A lone tryptophan, set among helices rich in leucine and isoleucine, marks the binding site on this target, a transcription regulator TrmB N-terminal domain-containing protein.

Target sequence: MAKRVYIADMEKALKEGKKPIELLNVILGFLNFKPIEIKIYNLLLNSSLTIKQIQNLLNLSERTIRKYIRRLDQEGFIIKKVEEGKRLKYVYTAVPVQEAWKKVKRKIQEILDETTRVLK

The starting minibinder, 64 residues long, meets it with two helices: SKEELLEAVEEAKEEFEEVAEMFDEFIEEGGSDEEEFEEIARKMRPVLISITADVKQAIKIANQ

Predicted structure:
């Protein structure tokens, strides 16, 4: 039986010295981000990548990757940049964990405030 | 029971703010202390579970 270490495995992240990232990943799951979306965010923390590069690394269709990139971008967890070259080329990179945490904290506070309003 | 849920939500809000401040400081200090991480995670998990339960119940009441 192969031993499998999942992205949500906090022990794995602790070994890599990225404890804030592991806790952030748990909270992203709480906010209904899919495991694959969290995986993409973490991938982009380490590298600036094109859609094709992400597609190859994850072995997913371009349509699927663009869907998840759109959500991460709309939620403010990634940044699209233009890379210099012969052709217009976009690369994506993740916002730092500190900034992602600020967004997550604000989202949770907003959820609680809205819950209070609904009950009043 | 609506008033009880409001109290639970206010408590969850206060508990979340407390743990969030701990996490803020942890990140600011570099985020490498394993014992601090474990304490923050231990405190954060039940708070998130409580928030989930409160929100779910509030939606149920709002749909009645």
């Amino acid at each position: 039986m192969a031993k499998r270490v999942y992205i949500a495995d906090m022990e794995k992240a602790l070994k890599e010295g990225k404890k804030p990232i592991e806790l952030l990943n748990v909270i992203l799951g709480f906010l209904n981000f899919k495991p694959i979306e969290i995986k993409i965010y973490n991938l982009l923390l380490n590298s600036s990548l094109t859609i094709k590069q992400i597609q190859n690394l994850l072995n997913l269709s371009e349509r699927t990757i663009r869907k998840y990139i759109r959500r991460l971008d709309q939620e403010g967890f990634i940044i699209k940049k233009v890379e210099e070259g012969k052709r217009l080329k976009y690369v994506y990179t993740a916002v730092p964990v500190q900034e992602a945490w600020k967004k997550v904290k604000r989202k949770i506070q907003e959820i609680l405030d809205e819950t209070t309003r609904v009950l009043k | 029971s609506k008033e009880e849920l409001l109290e639970a939500v206010e408590e969850a809000k206060e508990e979340f703010e407390e743990v969030a401040e701990m996490f803020d400081e942890f990140i600011e200090e570099g985020g490498s202390d394993e014992e601090e991480f474990e304490e923050i995670a231990r405190k954060m998990r039940p708070v998130l579970i409580s928030i989930t339960a409160d929100v779910k119940q509030a939606i149920k009441i709002a749909n009645q």

All structures and outcomes here are computed predictions, unconfirmed by experiment.

## Candidate 1

Binder A20 rests against target W101 and K105, while binder T52 grazes target F30. What do A20S and T52S do?

The prediction holds level, so the starting design remains the current lead. S20 keeps W101 but loses K105, and S52 settles against F30. Serine seems small enough for both places.

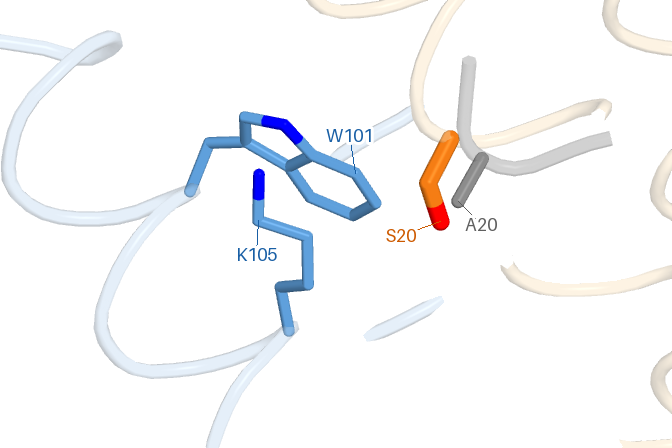
A20S beside target W101 and K105, with the old side chain gray, the new one orange and target residues blue. These views use one predicted model apiece and draw its polar contacts as dashes; the text counts only contacts that most of the models share.

## Candidate 2

Binder K13 touches target L112 and pairs with D113; binder D24 hydrogen-bonds to target W101 and pairs with K105. How do K13G and D24N fare?

They tie with the current lead and are dropped. G13 only brushes L112, and N24 only W101, suggesting that the salt bridges are dispensable.

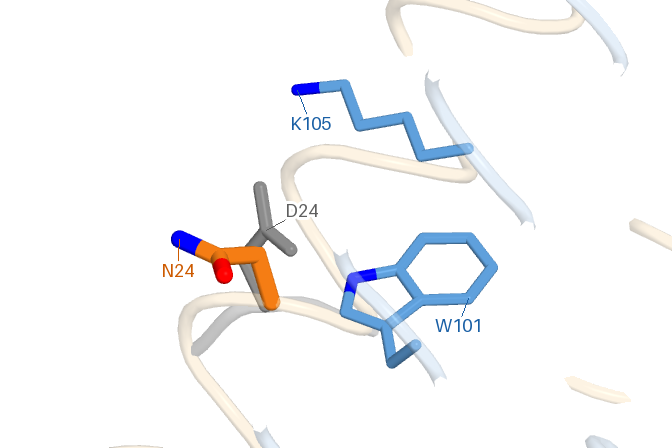
D24N with target W101 and K105.

## Candidate 3

Binder F23 nestles among target P20, L23 and W101. What follows from F23Y?

It is a poorer predicted binder and is discarded. Y23 keeps L23 and W101 and hydrogen-bonds to the P20 backbone, which may not repay the cost of burying a hydroxyl.

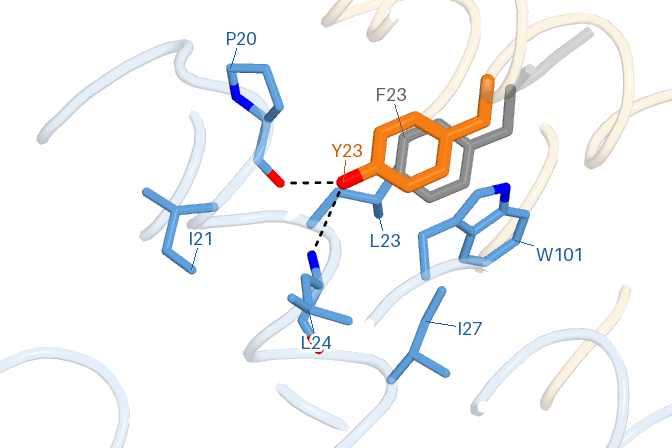
F23Y among target P20, L23 and W101.

## Candidate 4

Binder I40 lightly touches target L23. How does I40M compare?

It scores below the current lead, which stays. M40 finds no lasting contact, although binder E34 gains a salt bridge to target K18. Flexible methionine may fill this space less well.

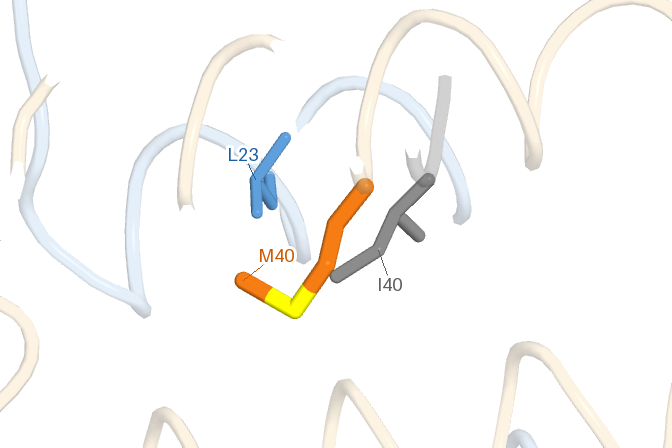
I40M near target L23.

## Candidate 5

Binder L6 lies against target T116, L119 and K120, and binder A20 against target W101 and K105. What happens with L6I and A20D?

The pair comes out far behind in the prediction and is dropped. The binder cannot be placed reliably. A buried charge beside W101 could be responsible, as could isoleucine's different branching.

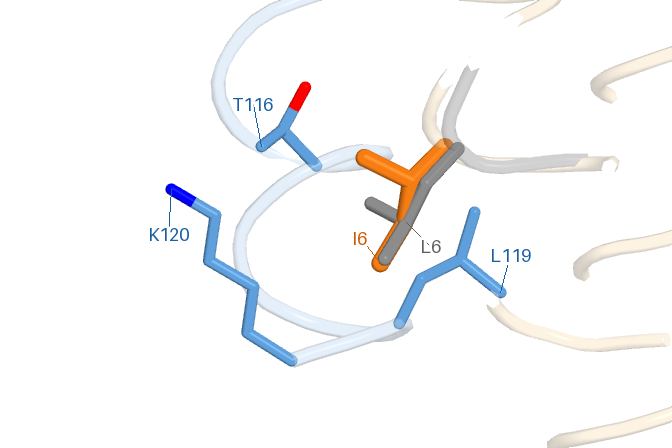
L6I laid onto the earlier design's pose, with target T116, L119 and K120.

## Candidate 6

Binder A62 just reaches target V118. What does A62I change?

The prediction hardly moves, and alanine stays. I62 presses against V118 while binder L6 loses target L119, so gain and loss may cancel.

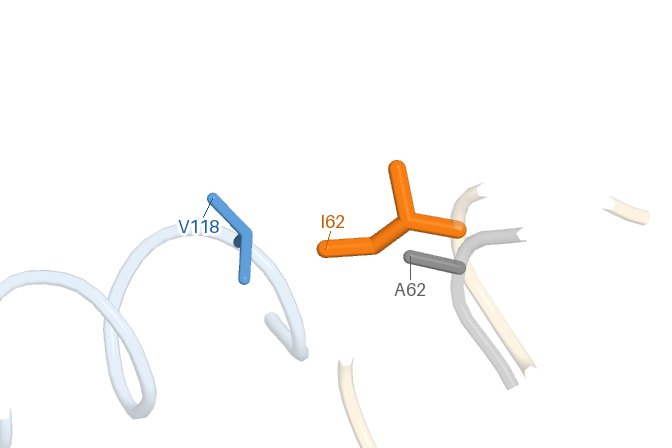
A62I beside target V118.

## Candidate 7

Binder L48 leans on target F30. How does L48F fare?

It scores alongside the current lead and is not kept. F48 reaches target I27, F30 and I108, and binder E34 pairs with target K19. Binder I49 replaces I51 against F30, so the ring seems to rearrange the packing without improving it.

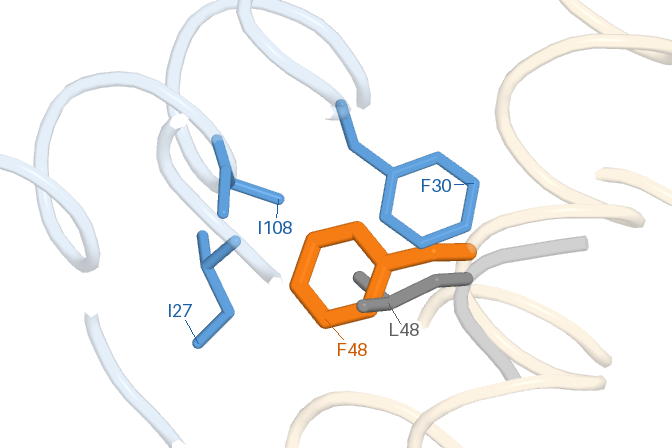
L48F with target I27, F30 and I108.

## Candidate 8

Binder V9 contacts target T115, and binder I51 contacts target F30 and L112. What comes of V9M and I51W?

This candidate is expected to be a much weaker binder and is discarded. M9 keeps T115, while W51 leaves F30 and meets target L31, I108, I111 and L112. Binder I49, V55 and I61 also gain contacts. The added packing does not explain the drop; either larger side chain might strain the fit.

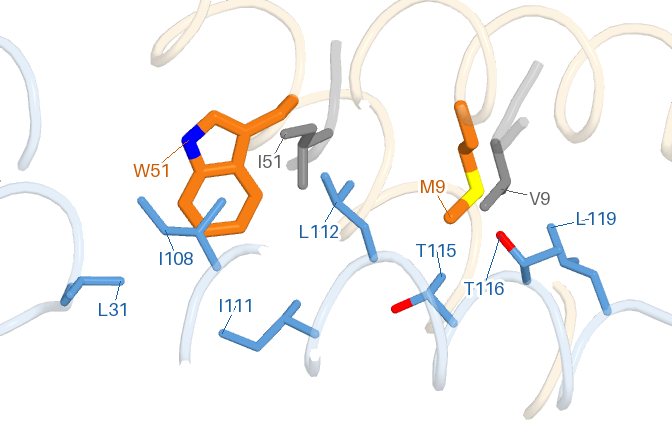
I51W and V9M with target L31, I108, I111, L112 and T115.

## Candidate 9

Binder F37 sits against target K19, E22 and L23. What does F37Y do?

The prediction is essentially unchanged, so the current lead stands. Y37 keeps K19 and L23 but loses E22, while binder L48 gains target I27. The hydroxyl finds no target partner here, which may be why it adds nothing.

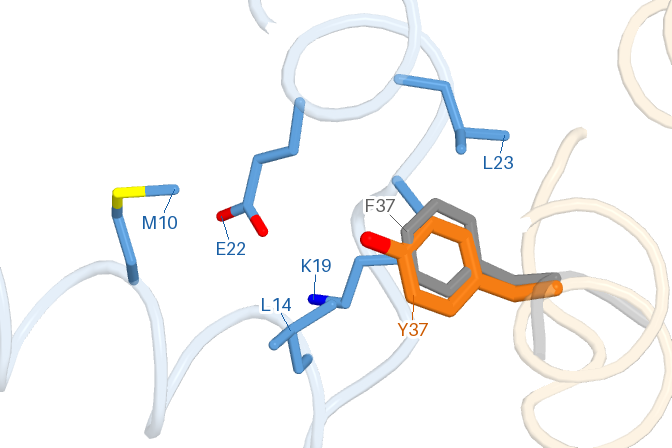
F37Y with target K19, E22 and L23.

## Candidate 10

Binder F23 contacts target P20, L23 and W101, and binder A58 touches target L119. What about F23D with A58H?

They score far below the current lead and are dropped. No dependable bound arrangement emerges. Putting a charge where a ring filled a hydrophobic pocket is the likelier cause, though histidine's bulk may contribute.

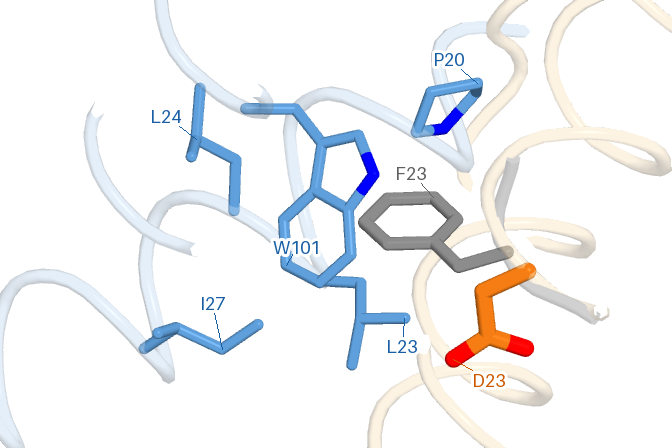
F23D laid onto the earlier design's pose, with target P20, L23 and W101.

## Candidate 11

Binder E38 and R45 skim target L14 and M10, respectively. How do E38A and R45G compare?

They come out ahead in the prediction, and both enter the current lead. A38 has no steady contact, G45 grazes M10 and L14, and binder E34 gains packing and a salt bridge with target K18. Removing long, charged side chains may let this hydrophobic patch approach, but neither edit can be credited alone.

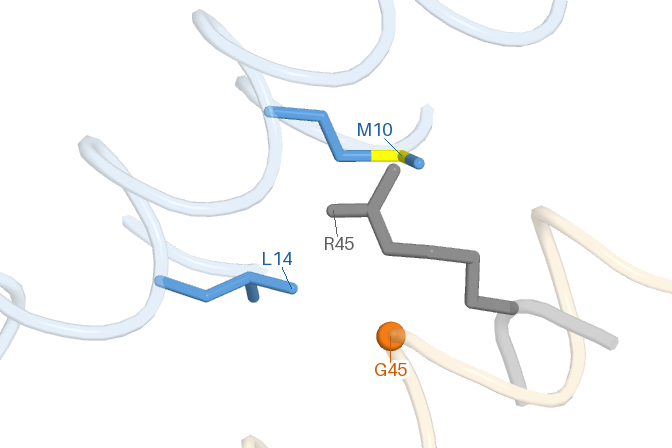
R45G near target M10 and L14.

## Candidate 12

Binder V9 rests on target T115. Does V9I make a difference?

The predicted result is a tie, and valine stays. I9 touches the same residue, so its extra carbon apparently adds little.

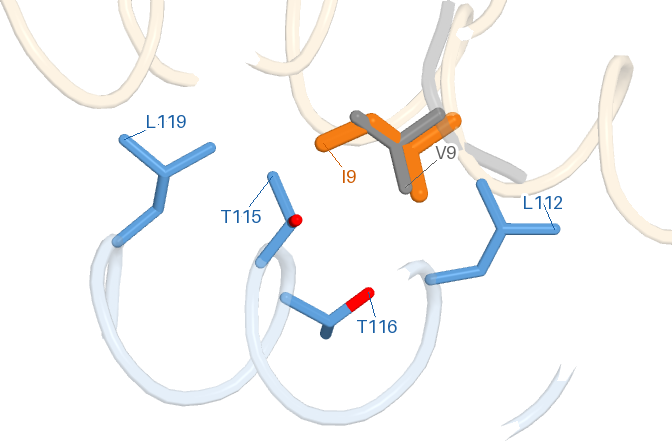
V9I with target L112, T115, T116 and L119.

## Candidate 13

Binder I49 now lies against target I7 and E11. What follows from I49R?

It draws level with the current lead and is set aside. R49 keeps I7 but forms no salt bridge with E11, while binder E17 gains a hydrogen bond to target Q109. Arginine's hydrocarbon stem may stand in for isoleucine.

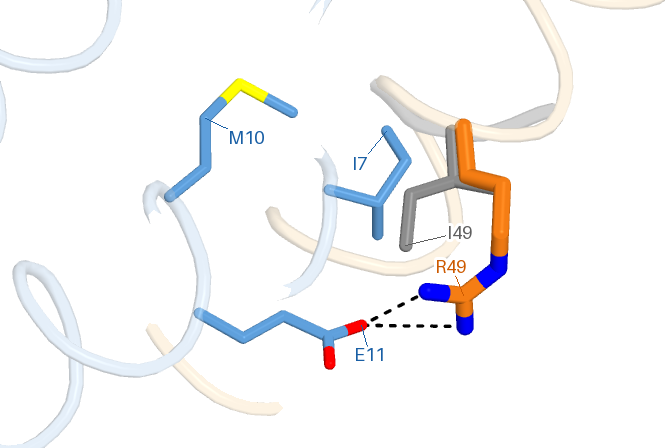
I49R with target I7, M10 and E11.

## Candidate 14

Binder L48 now contacts target M10 and F30. How does L48V fare?

It is a far poorer predicted binder, so leucine stays. V48 keeps both partners and binder T52 gains F30, but binder M44 loses target I27 and binder E34 stops packing against target K18. Since phenylalanine is tolerated in the starting design, valine's shorter reach or lower helix propensity may be the problem.

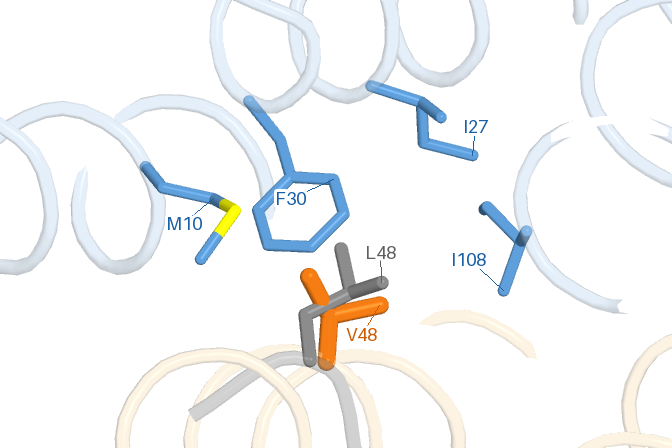
L48V with target M10, I27 and F30.

## Candidate 15

Binder F37 now touches target G17, K18, K19 and L23. What does F37Y do in this setting?

The candidate is expected to be a stronger binder and becomes the current lead. Y37 keeps those contacts, adds target E22 and hydrogen-bonds to the target A13 backbone. Binder I40 gains target L23, while binder L48 and I49 lose target M10 and I7, respectively. The same edit is neutral in candidate 9, so E38A and R45G probably bring a partner within the hydroxyl's reach.

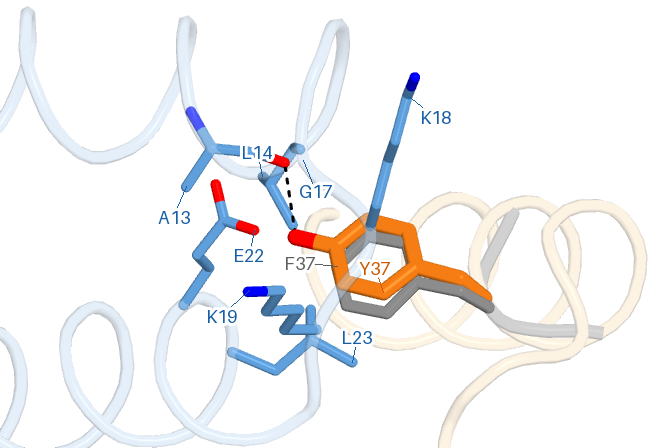
F37Y with target A13, G17, K18, K19, E22 and L23.

## Candidate 16

Binder L5 touches target L119, and binder T52 brushes target F30. What comes of L5F and T52F?

They match the current lead in the prediction and are not kept. F5 spans target T115, V118 and L119, and F52 meets target I7. Binder Y37 shifts its hydrogen bond to the target L14 backbone, and binder K13 loses its bond to target T116. Such trades may offset the added packing.

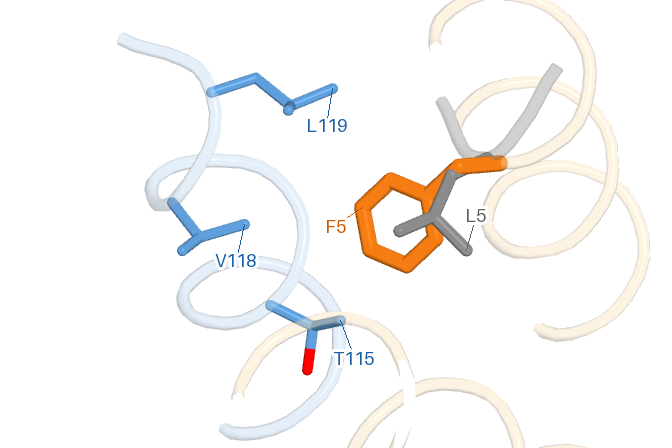
L5F with target T115, V118 and L119.

## What the target favors

The best design is candidate 15, which carries F37Y, E38A and R45G and scores far above the start.

Final sequence: SKEELLEAVEEAKEEFEEVAEMFDEFIEEGGSDEEEYAEIARKMGPVLISITADVKQAIKIANQ

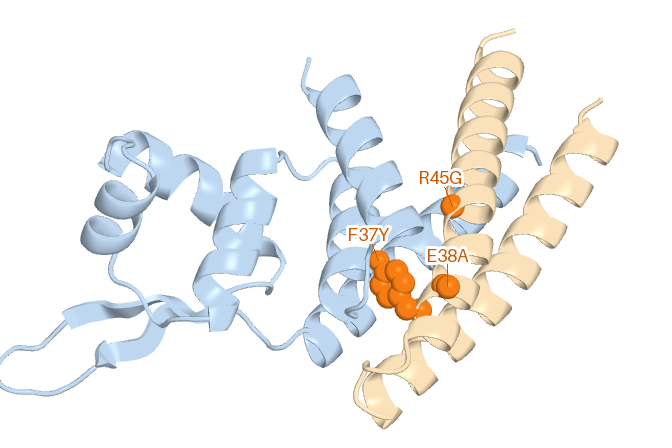
The final complex, with the target pale blue, the binder pale orange and side chains that differ from the start as orange spheres.

On the binder's first helix, the predictions favor a nonpolar ring at F23, against target P20, L23 and W101. Binder F16, I27 and a small residue at position 20 also surround that tryptophan, while binder L5 and L6 cover target L119. The salt bridges of binder K13 and D24 appear optional.

On the second helix, they favor leucine or phenylalanine at position 48 against target F30, flanked by the binder's hydrophobic M44 and I51. They also favor small residues at 38 and 45 together and, with those in place, a tyrosine at 37 that reaches the target backbone.

They disfavor tyrosine at binder position 23, methionine at 40 and especially valine at 48. Aspartate at 20 or 23 and tryptophan at 51 also look best avoided, though that evidence comes only from paired edits.